Interviewer: The site on this topoisomerase C-terminal repeat-containing protein from Carnobacterium maltaromaticum poses a mixed chemical problem: exposed hydrophobic side chains on strands, bordered by charged and polar loops. We start with an 87-residue minibinder.

The target sequence is MGVVGNCPKCNGEIRKIEYTRKSDKKKIAFYGCSGKSDGCDFSLNTKFSGKSLTLKNVQDLLEKGVTTKIKGFKSTKNSGKTYDAKIKLVDYKMAPSFD

The starting binder is NKKKKKKRGIKFTIRVGGKTYEFSFKDLAENEGLLEDPLSNPGKTYSKIMRLLAKNGVPEEDQDEVGQQFFQMFMDLIEDMMEEMED

Here is the predicted structure of the unmutated complex.
Amino acid sequence: MGVVGNCPKCNGEIRKIEYTRKSDKKKIAFYGCSGKSDGCDFSLNTKFSGKSLTLKNVQDLLEKGVTTKIKGFKSTKNSGKTYDAKIKLVDYKMAPSFD
Amino acid sequence: NKKKKKKRGIKFTIRVGGKTYEFSFKDLAENEGLLEDPLSNPGKTYSKIMRLLAKNGVPEEDQDEVGQQFFQMFMDLIEDMMEEMED
């Protein structure tokens, strides 16, 4: 699996990690850091608010700390409504940005 | 009880580049806190695994593939242990 980008926390290599959960055979993925620096725990989920991130989204987060605007996130109130937002990193975790 | 003893006697055997890497249950239990809360943060678990590999002399060129296989085997082990604790 190739390198997706560099870790913004420790500058290690970021790769997509995939595994199959034994109990239900569900395929699970995340972006993990090689962790060559002591204590680095950086990772990214492949999804944010129920929406799968594109490779470009992930690379923008790693390189720039923010994505372009992404349409169609689901509302947290289970109303079936959607919203548009950028995704930004705040303390190395994904958060919505409405600017 | 035989299931518990069998699980604690397991080894991870990983073959990459014509080399064989073996890790005992003791390696898992006594390093990096791997068994403390491995499911809450898979990224942290992955990073701990990669540090364990480096400490055990896995060459840099093998670490990516060994790490991927180790992670899969480790998650399988954790799931098996959780099932046994329920019995």
């Amino acid at each position: 699996m190739g390198v997706v980008g560099n870790c913004p926390k420790c500058n290690g290599e970021i790769r997509k990690i995939e595994y199959t959960r034994k109990s239900d055979k569900k395929k699970i993925a995340f972006y993990g850091c090689s962790g060559k620096s002591d204590g680095c725990d950086f990772s990214l989920n492949t999804k944010f608010s129920g929406k799968s991130l594109t490779l470009k989204n992930v690379q923008d987060l790693l390189e720039k700390g923010v994505t372009t605007k992404i349409k169609g996130f689901k509302s947290t109130k289970n109303s079936g409504k959607t919203y548009d937002a950028k995704i930004k990193l705040v303390d190395y975790k994904m958060a919505p940005s409405f600017d | 009880n035989k299931k518990k003893k069998k699980k604690r006697g397991i080894k991870f055997t990983i073959r990459v580049g014509g080399k064989t890497y073996e890790f005992s249950f003791k390696d898992l239990a006594e390093n990096e806190g791997l068994l403390e809360d491995p499911l809450s943060n898979p990224g942290k678990t992955y990073s701990k695994i990669m540090r364990l590999l480096a400490k055990n002399g896995v060459p840099e060129e093998d670490q990516d593939e060994v790490g991927q296989q180790f992670f899969q085997m480790f998650m399988d082990l954790i799931e098996d242990m959780m099932e046994e604790m329920e019995d």

How do they meet?

Designer: Binder helix 3 lies against target F30 and the stretch from C33 to D41, while helix 4 crosses target R15, I17 and Y19 and reaches K22 and S23. Every structure and binding effect we discuss is computed, not measured.

Interviewer: If we make S47→H in the binder, do we lose affinity?

Designer: No, we are predicted to gain it. Serine hydrogen-bonds to the backbone of target C33 and C40. Histidine bonds to the backbone of C33, G35 and S37 and rests against G35, K36 and C40. In this setting, that fuller contact with the loop seems to outweigh a lost salt bridge between binder E60 and target K36. This mutant becomes the parent, the design on which we build.

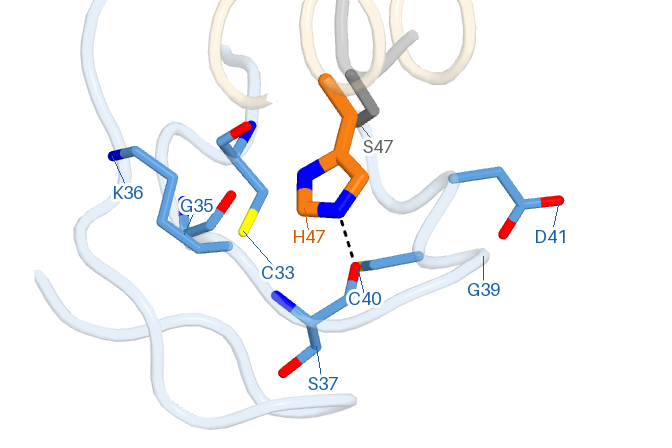
S47→H, with the old side chain gray, the new one orange and target residues, including C33, G35, S37 and C40, blue. In every panel, a dashed line is a polar contact in that particular model; a bond that most other predictions lack is treated as absent in the text.

Interviewer: Would you classify M75→Q as affinity-enhancing, affinity-reducing or neutral?

Designer: Neutral, by prediction. Both side chains lean from helix 4 onto target Y19, so that contact apparently tolerates a polar amide. The parent stays.

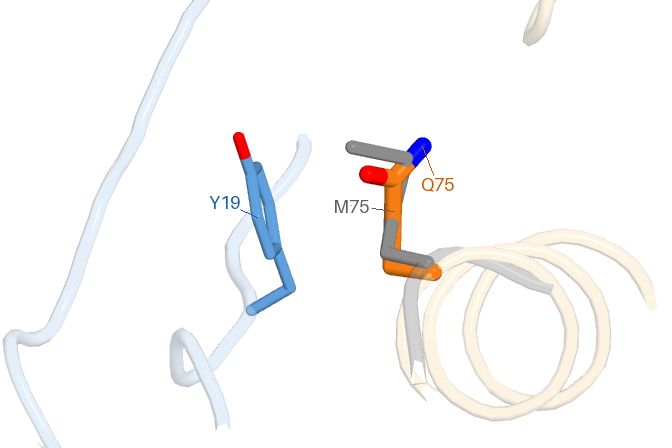
M75→Q beside target Y19.

Interviewer: Is the M50→Y mutant a poorer binder than the parent?

Designer: Yes, it is modelled as poorer. Methionine on helix 3 touches target S34; tyrosine keeps that contact and hydrogen-bonds to target R15. Binder E60 also comes near the like-charged target E13, but the contacts do not clearly explain the decline.

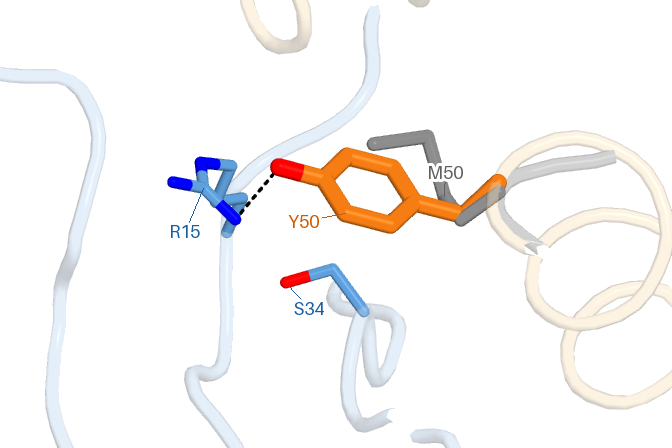
M50→Y with target R15 and S34.

Interviewer: Does E79→K cost us affinity?

Designer: Yes, predicted affinity falls sharply. This helix 4 glutamate hydrogen-bonds to the backbone of target K22 and S23 and to the S23 side chain. Lysine finds no lasting contact, probably because it cannot accept those bonds and brings positive charge to an already positive stretch.

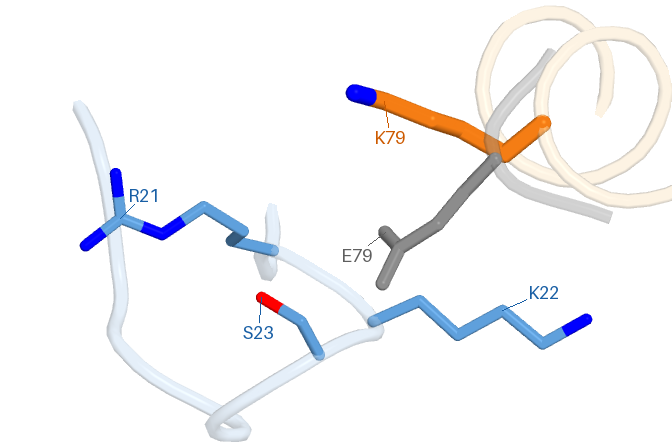
E79→K near target R21, K22 and S23.

Interviewer: How would you classify Y46→F, F71→L and D76→Q together?

Designer: Affinity-reducing in the prediction. Without its hydroxyl, binder residue 46 keeps target I17 and F30 but loses G32, C33 and S34. Leucine 71 gives up target I17, while glutamine 76 still touches target K22. Binder H47 also loses its bond to target C33. No single replacement can take the blame.

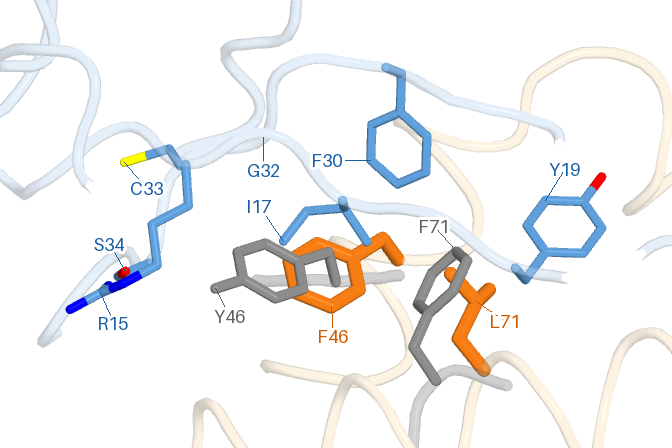
Y46→F and F71→L with target I17, Y19, F30 and G32 to S34.

Interviewer: Is a mutant with K44→S, Q72→N and E79→D a poorer binder?

Designer: Yes, it is expected to be far poorer. Serine 44 lets go of target D41. Asparagine 72 loses the backbone bond to target T20 and only grazes E18 and Y19. Aspartate 79 touches target R21 and bonds to the S23 backbone, but lacks glutamate's other bonds. All three side chains are shorter, which suggests a problem of reach.

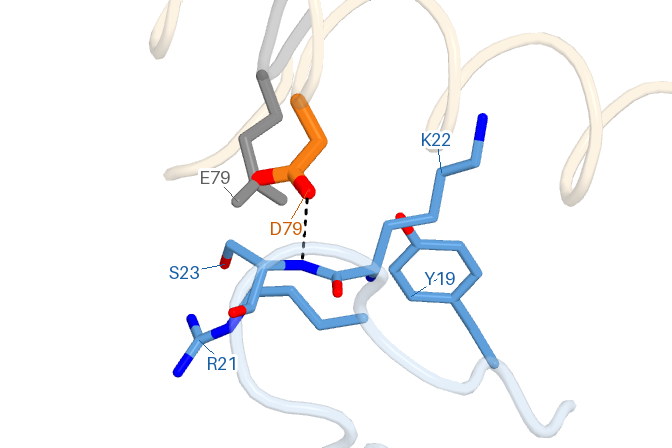
E79→D with target Y19, R21, K22 and S23.

Interviewer: If we make D64→N, Q72→E and D80→F, do we lose affinity?

Designer: Yes, computed affinity drops steeply. At binder position 64, a salt bridge with target R15 becomes a hydrogen bond. Glutamate 72 stays on target Y19 but loses the T20 backbone, perhaps for want of an amide donor. Phenylalanine 80 abandons the salt bridge with target K22. Any of these helix 4 changes could contribute.

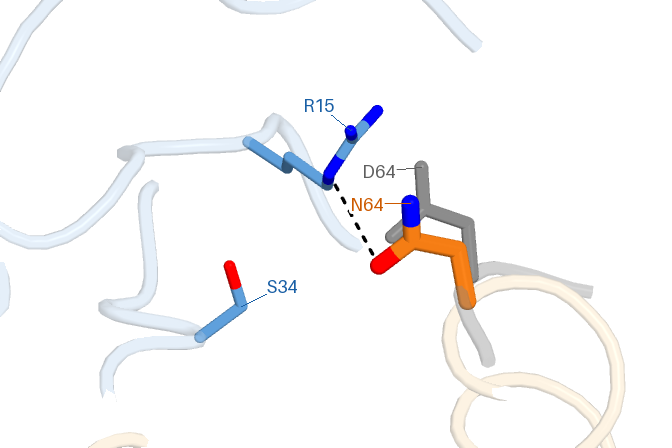
D64→N with target R15 and S34.

Interviewer: Classify Y46→S on its own.

Designer: Strongly affinity-reducing, as modelled. Tyrosine extends from helix 3 across target I17, F30, G32, C33 and S34, whereas serine reaches only F30. A hydroxyl on so small a side chain presumably cannot replace a ring that covers the hydrophobic patch.

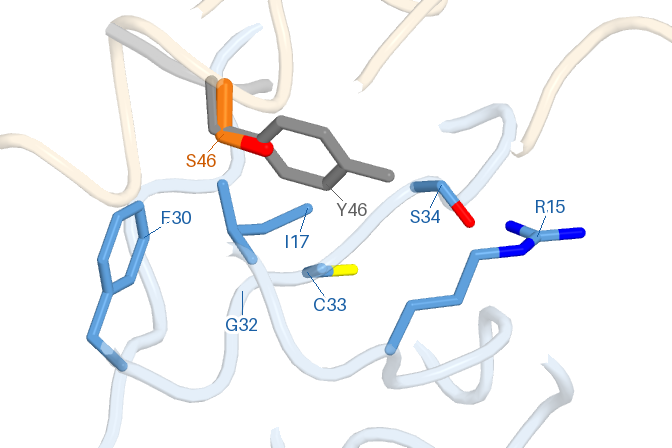
Y46→S with target I17, F30 and G32 to S34.

Interviewer: Do H47→F, F71→H and E79→F give a poorer binder than the parent?

Designer: Yes, the prediction is much poorer. This mutant cannot be placed reliably on the target, so its contacts are unknown. Phenylalanine cannot make the side-chain hydrogen bonds of binder H47 or E79, and histidine is more polar than the ring it replaces, but those are only plausible causes.

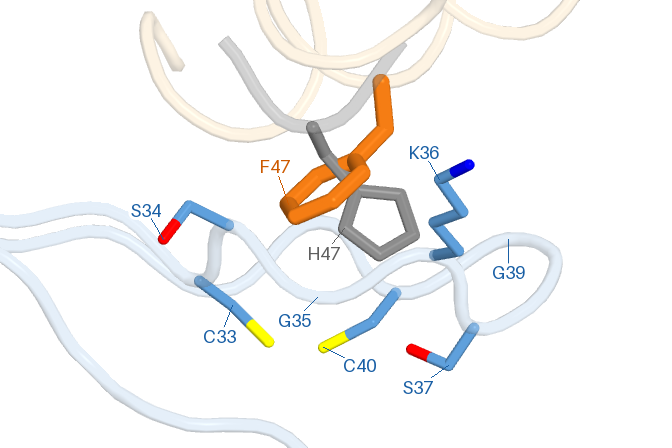
H47→F with target C33 to S37, G39 and C40.

Interviewer: Do we lose affinity with D64→N, F71→L and E83→K?

Designer: No, predicted affinity rises. Asparagine 64 trades the salt bridge with target R15 for a hydrogen bond, and leucine 71 holds target Y19 and F30 without I17. Binder residue 83 has no stable contact before or after, while binder Q72 now also rests against target T20. The contacts offer no clear reason for the gain. All three replacements enter the parent, although two appeared earlier in losing combinations.

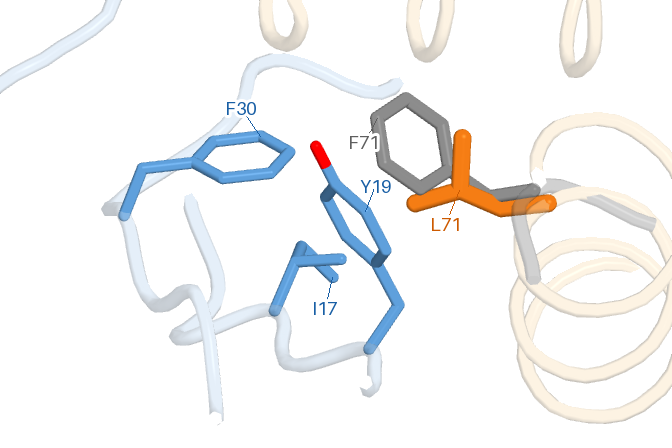
F71→L with target I17, Y19 and F30.

Interviewer: Where would you class E32→I, N41→Q and E79→D?

Designer: As greatly reducing computed affinity. The binder loop replacements remove a close approach of like charges between binder E32 and target D38, and binder N41's faint contact with target D41 and S43. Aspartate 79 merely brushes target R21, K22 and S23. Losing glutamate's hydrogen bonds is a likely cause, though it is not isolated here.

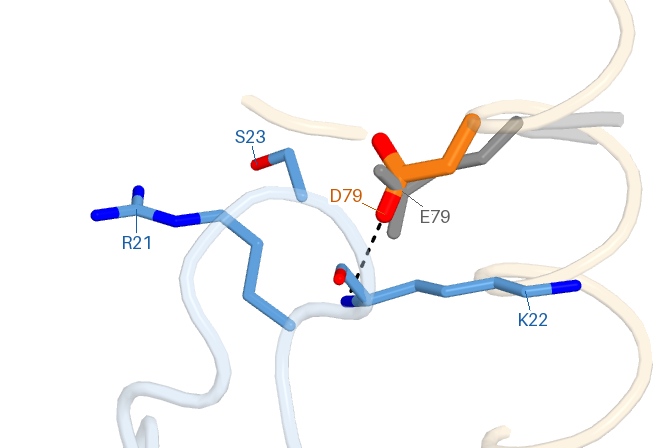
E79→D beside target R21, K22 and S23.

Interviewer: Is the K44→L, M75→I and E79→P mutant a poorer binder?

Designer: Yes, far poorer by prediction, with no trustworthy bound arrangement. In the parent these positions meet target D41, Y19 and the R21 to S23 stretch, respectively. Proline removes the carboxylate and may also distort helix 4.

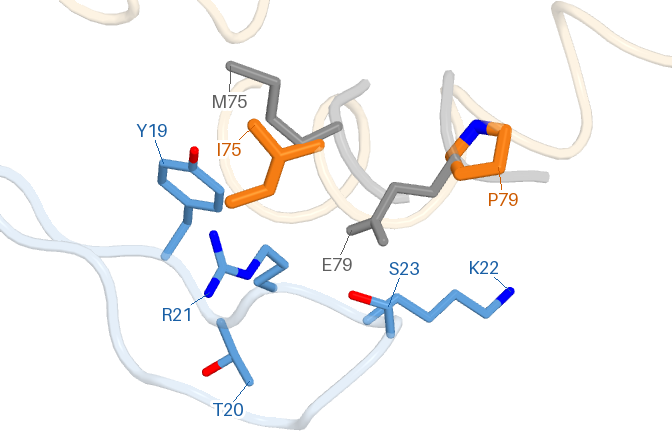
E79→P and M75→I, with the mutant laid onto the parent's pose, near target Y19 to S23.

Interviewer: If we make E32→M, N64→R and Q72→F, does affinity fall?

Designer: Yes, modelled affinity falls a long way, and the binder shifts on the site. Arginine 64 puts positive charge beside target R15, where asparagine makes a hydrogen bond. Phenylalanine 72 covers target I17 and Y19 but forfeits the T20 backbone bond, and methionine 32 has no persistent partner. Repulsion and lost hydrogen bonds may both matter.

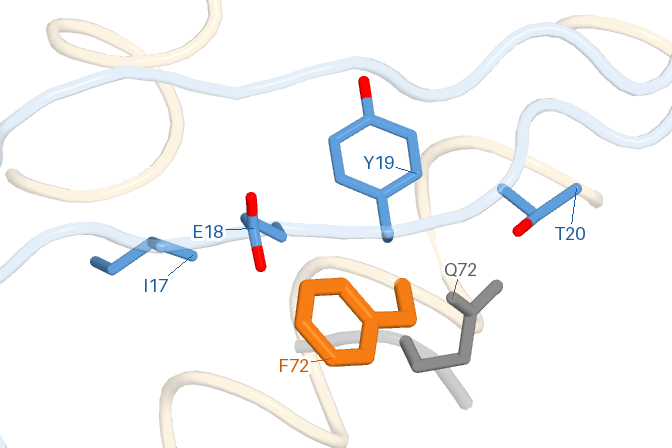
Q72→F with target I17, E18, Y19 and T20.

Interviewer: Classify the mutant carrying K44→R, H47→S and K55→R.

Designer: Affinity-enhancing, by prediction, and it becomes the parent. Arginine 44 keeps the contact with target D41, and residue 55 remains without a steady contact. The restored serine 47 bonds only to the backbone of target C33. Meanwhile binder R51 leaves target K36, settles against G35 and gains a backbone bond to S37. The smaller serine may let R51 fit the loop better, but the three helix 3 replacements cannot be separated.

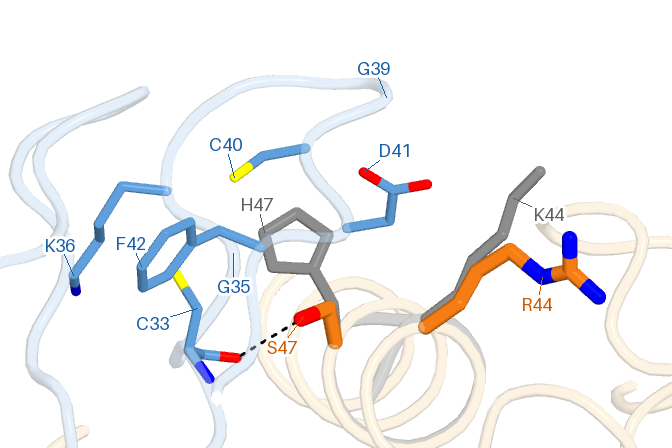
H47→S and K44→R with target C33, G35, K36, C40 and D41.

Interviewer: Is R51→Y a poorer binder than this parent?

Designer: Yes, it is expected to be poorer. Arginine hydrogen-bonds to the backbone of target G35, S37 and C40, while tyrosine simply lies against S37 and D38. The loop seems to prefer a flexible side chain that can donate hydrogen bonds in several directions.

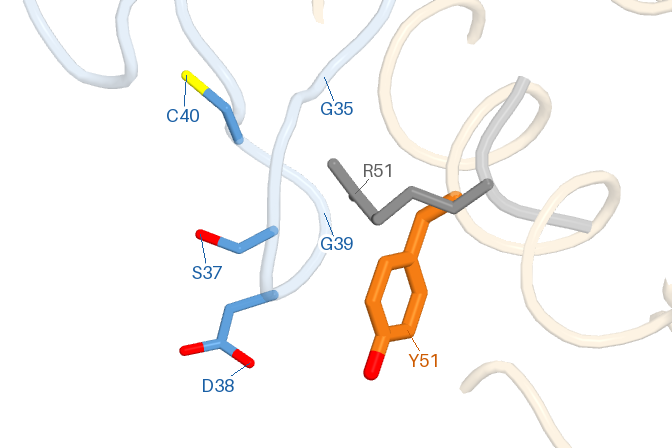
R51→Y with target G35, S37, D38 and C40.

Interviewer: Do P42→E, L71→E and E79→A cost us affinity?

Designer: Yes, the predicted loss is large, and the complex is too uncertain to read. In the parent, P42 and L71 both cover target Y19 and F30, where burying carboxylates would probably be costly. Alanine also lacks the group with which binder E79 bonds to target K22 and S23.

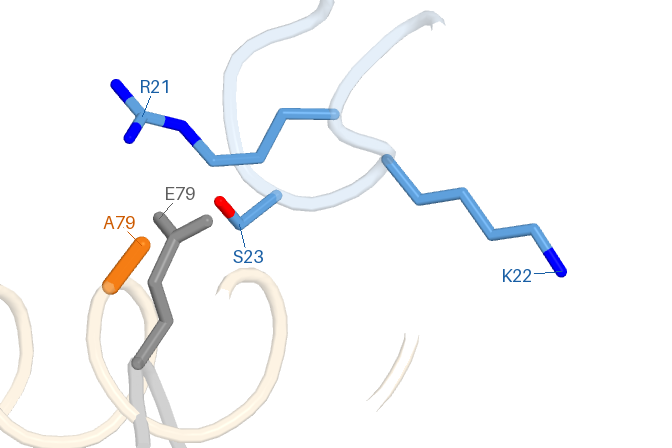
E79→A near target R21, K22 and S23.

Interviewer: Is the combination of N41→D, P42→W and R51→Y enhancing, reducing or neutral?

Designer: It strongly reduces modelled affinity. Binder residue 41 loses its light touch on target S43. Tryptophan 42 keeps proline's partners, reaches target I28 and hydrogen-bonds to Y19. Tyrosine 51 again gives up arginine's backbone bonds. Since R51→Y alone is milder, the other replacements probably add a cost despite tryptophan's extra contacts.

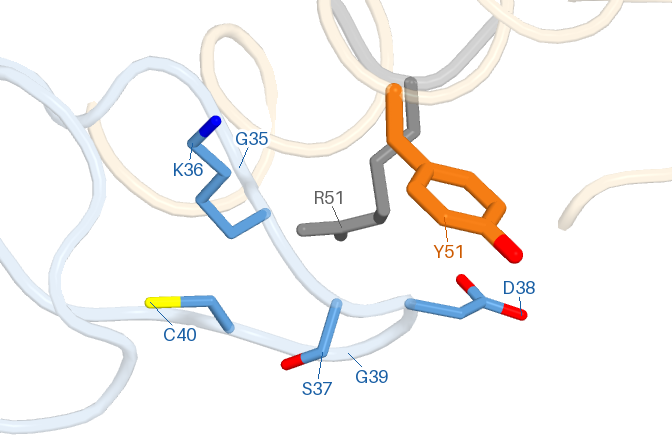
R51→Y beside target G35 to C40.

Interviewer: Is the N64→A mutant a poorer binder?

Designer: No, it is predicted to be equivalent, so the parent stays. Alanine still touches target R15 without the hydrogen bond, and binder Q68 exchanges contact with target I17 for a bond to the E18 backbone. The bond to R15 may be dispensable, or that exchange may compensate.

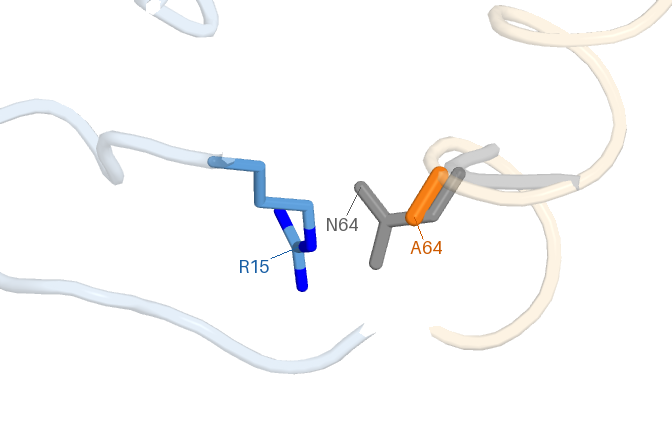
N64→A beside target R15.

Interviewer: If we make R51→L, L71→F and Q72→N, do we lose affinity?

Designer: Yes, a great deal in the computation. Leucine 51 touches only target D38 and makes none of arginine's bonds. Phenylalanine 71 regains target I17, but asparagine 72 loses the T20 backbone and scarcely reaches Y19. The added hydrophobic contact apparently cannot offset the polar losses.

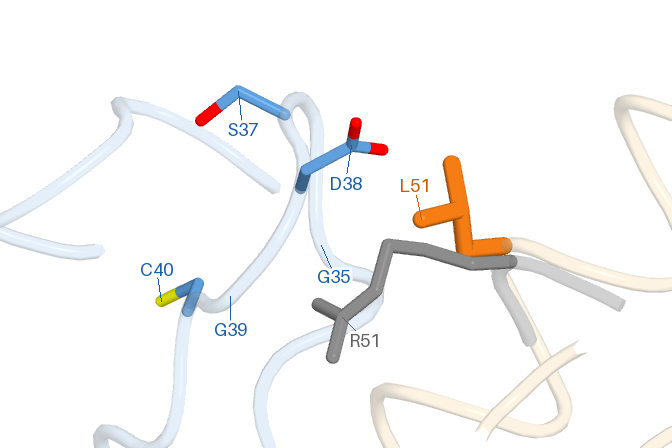
R51→L with target G35, S37, D38 and C40.

Interviewer: Which design comes out best overall?

Designer: The current parent, which differs from the start by K44→R, K55→R, D64→N, F71→L and E83→K, with position 47 back to serine. It is predicted to bind far better than the starting design, and its interface is modelled with confidence.

Its sequence is NKKKKKKRGIKFTIRVGGKTYEFSFKDLAENEGLLEDPLSNPGRTYSKIMRLLARNGVPEEDQNEVGQQFLQMFMDLIEDMMKEMED

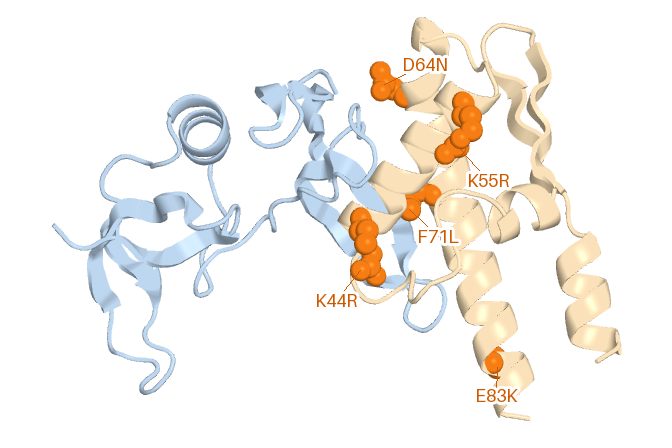
The whole final complex, with the target pale blue, the binder pale orange and side chains that differ from the start as orange spheres.

Interviewer: So what does this target want from a binder?

Designer: The predictions favor a covered hydrophobic center with hydrogen bonds to the target backbone on either side. Single replacements make the clearest case for three binder residues: Y46, a large aromatic over target I17 and F30; E79, a long carboxylate reaching target K22 and S23; and R51, a donor to the target loop from G35 to C40.

Evidence from combined replacements is less direct, but favors P42 and L71 over target Y19 and F30, and a glutamine at 72 that reaches the target T20 backbone. Binder position 75 tolerates glutamine, position 64 tolerates alanine, and the choice between histidine and serine at 47 may depend on its neighbors.

The predictions argue against shrinking Y46, reversing the charge at 79, or placing tyrosine at 50 or 51. More tentatively, they disfavor shortening Q72 or E79, setting positive charge against target R15, and burying acids on the hydrophobic patch.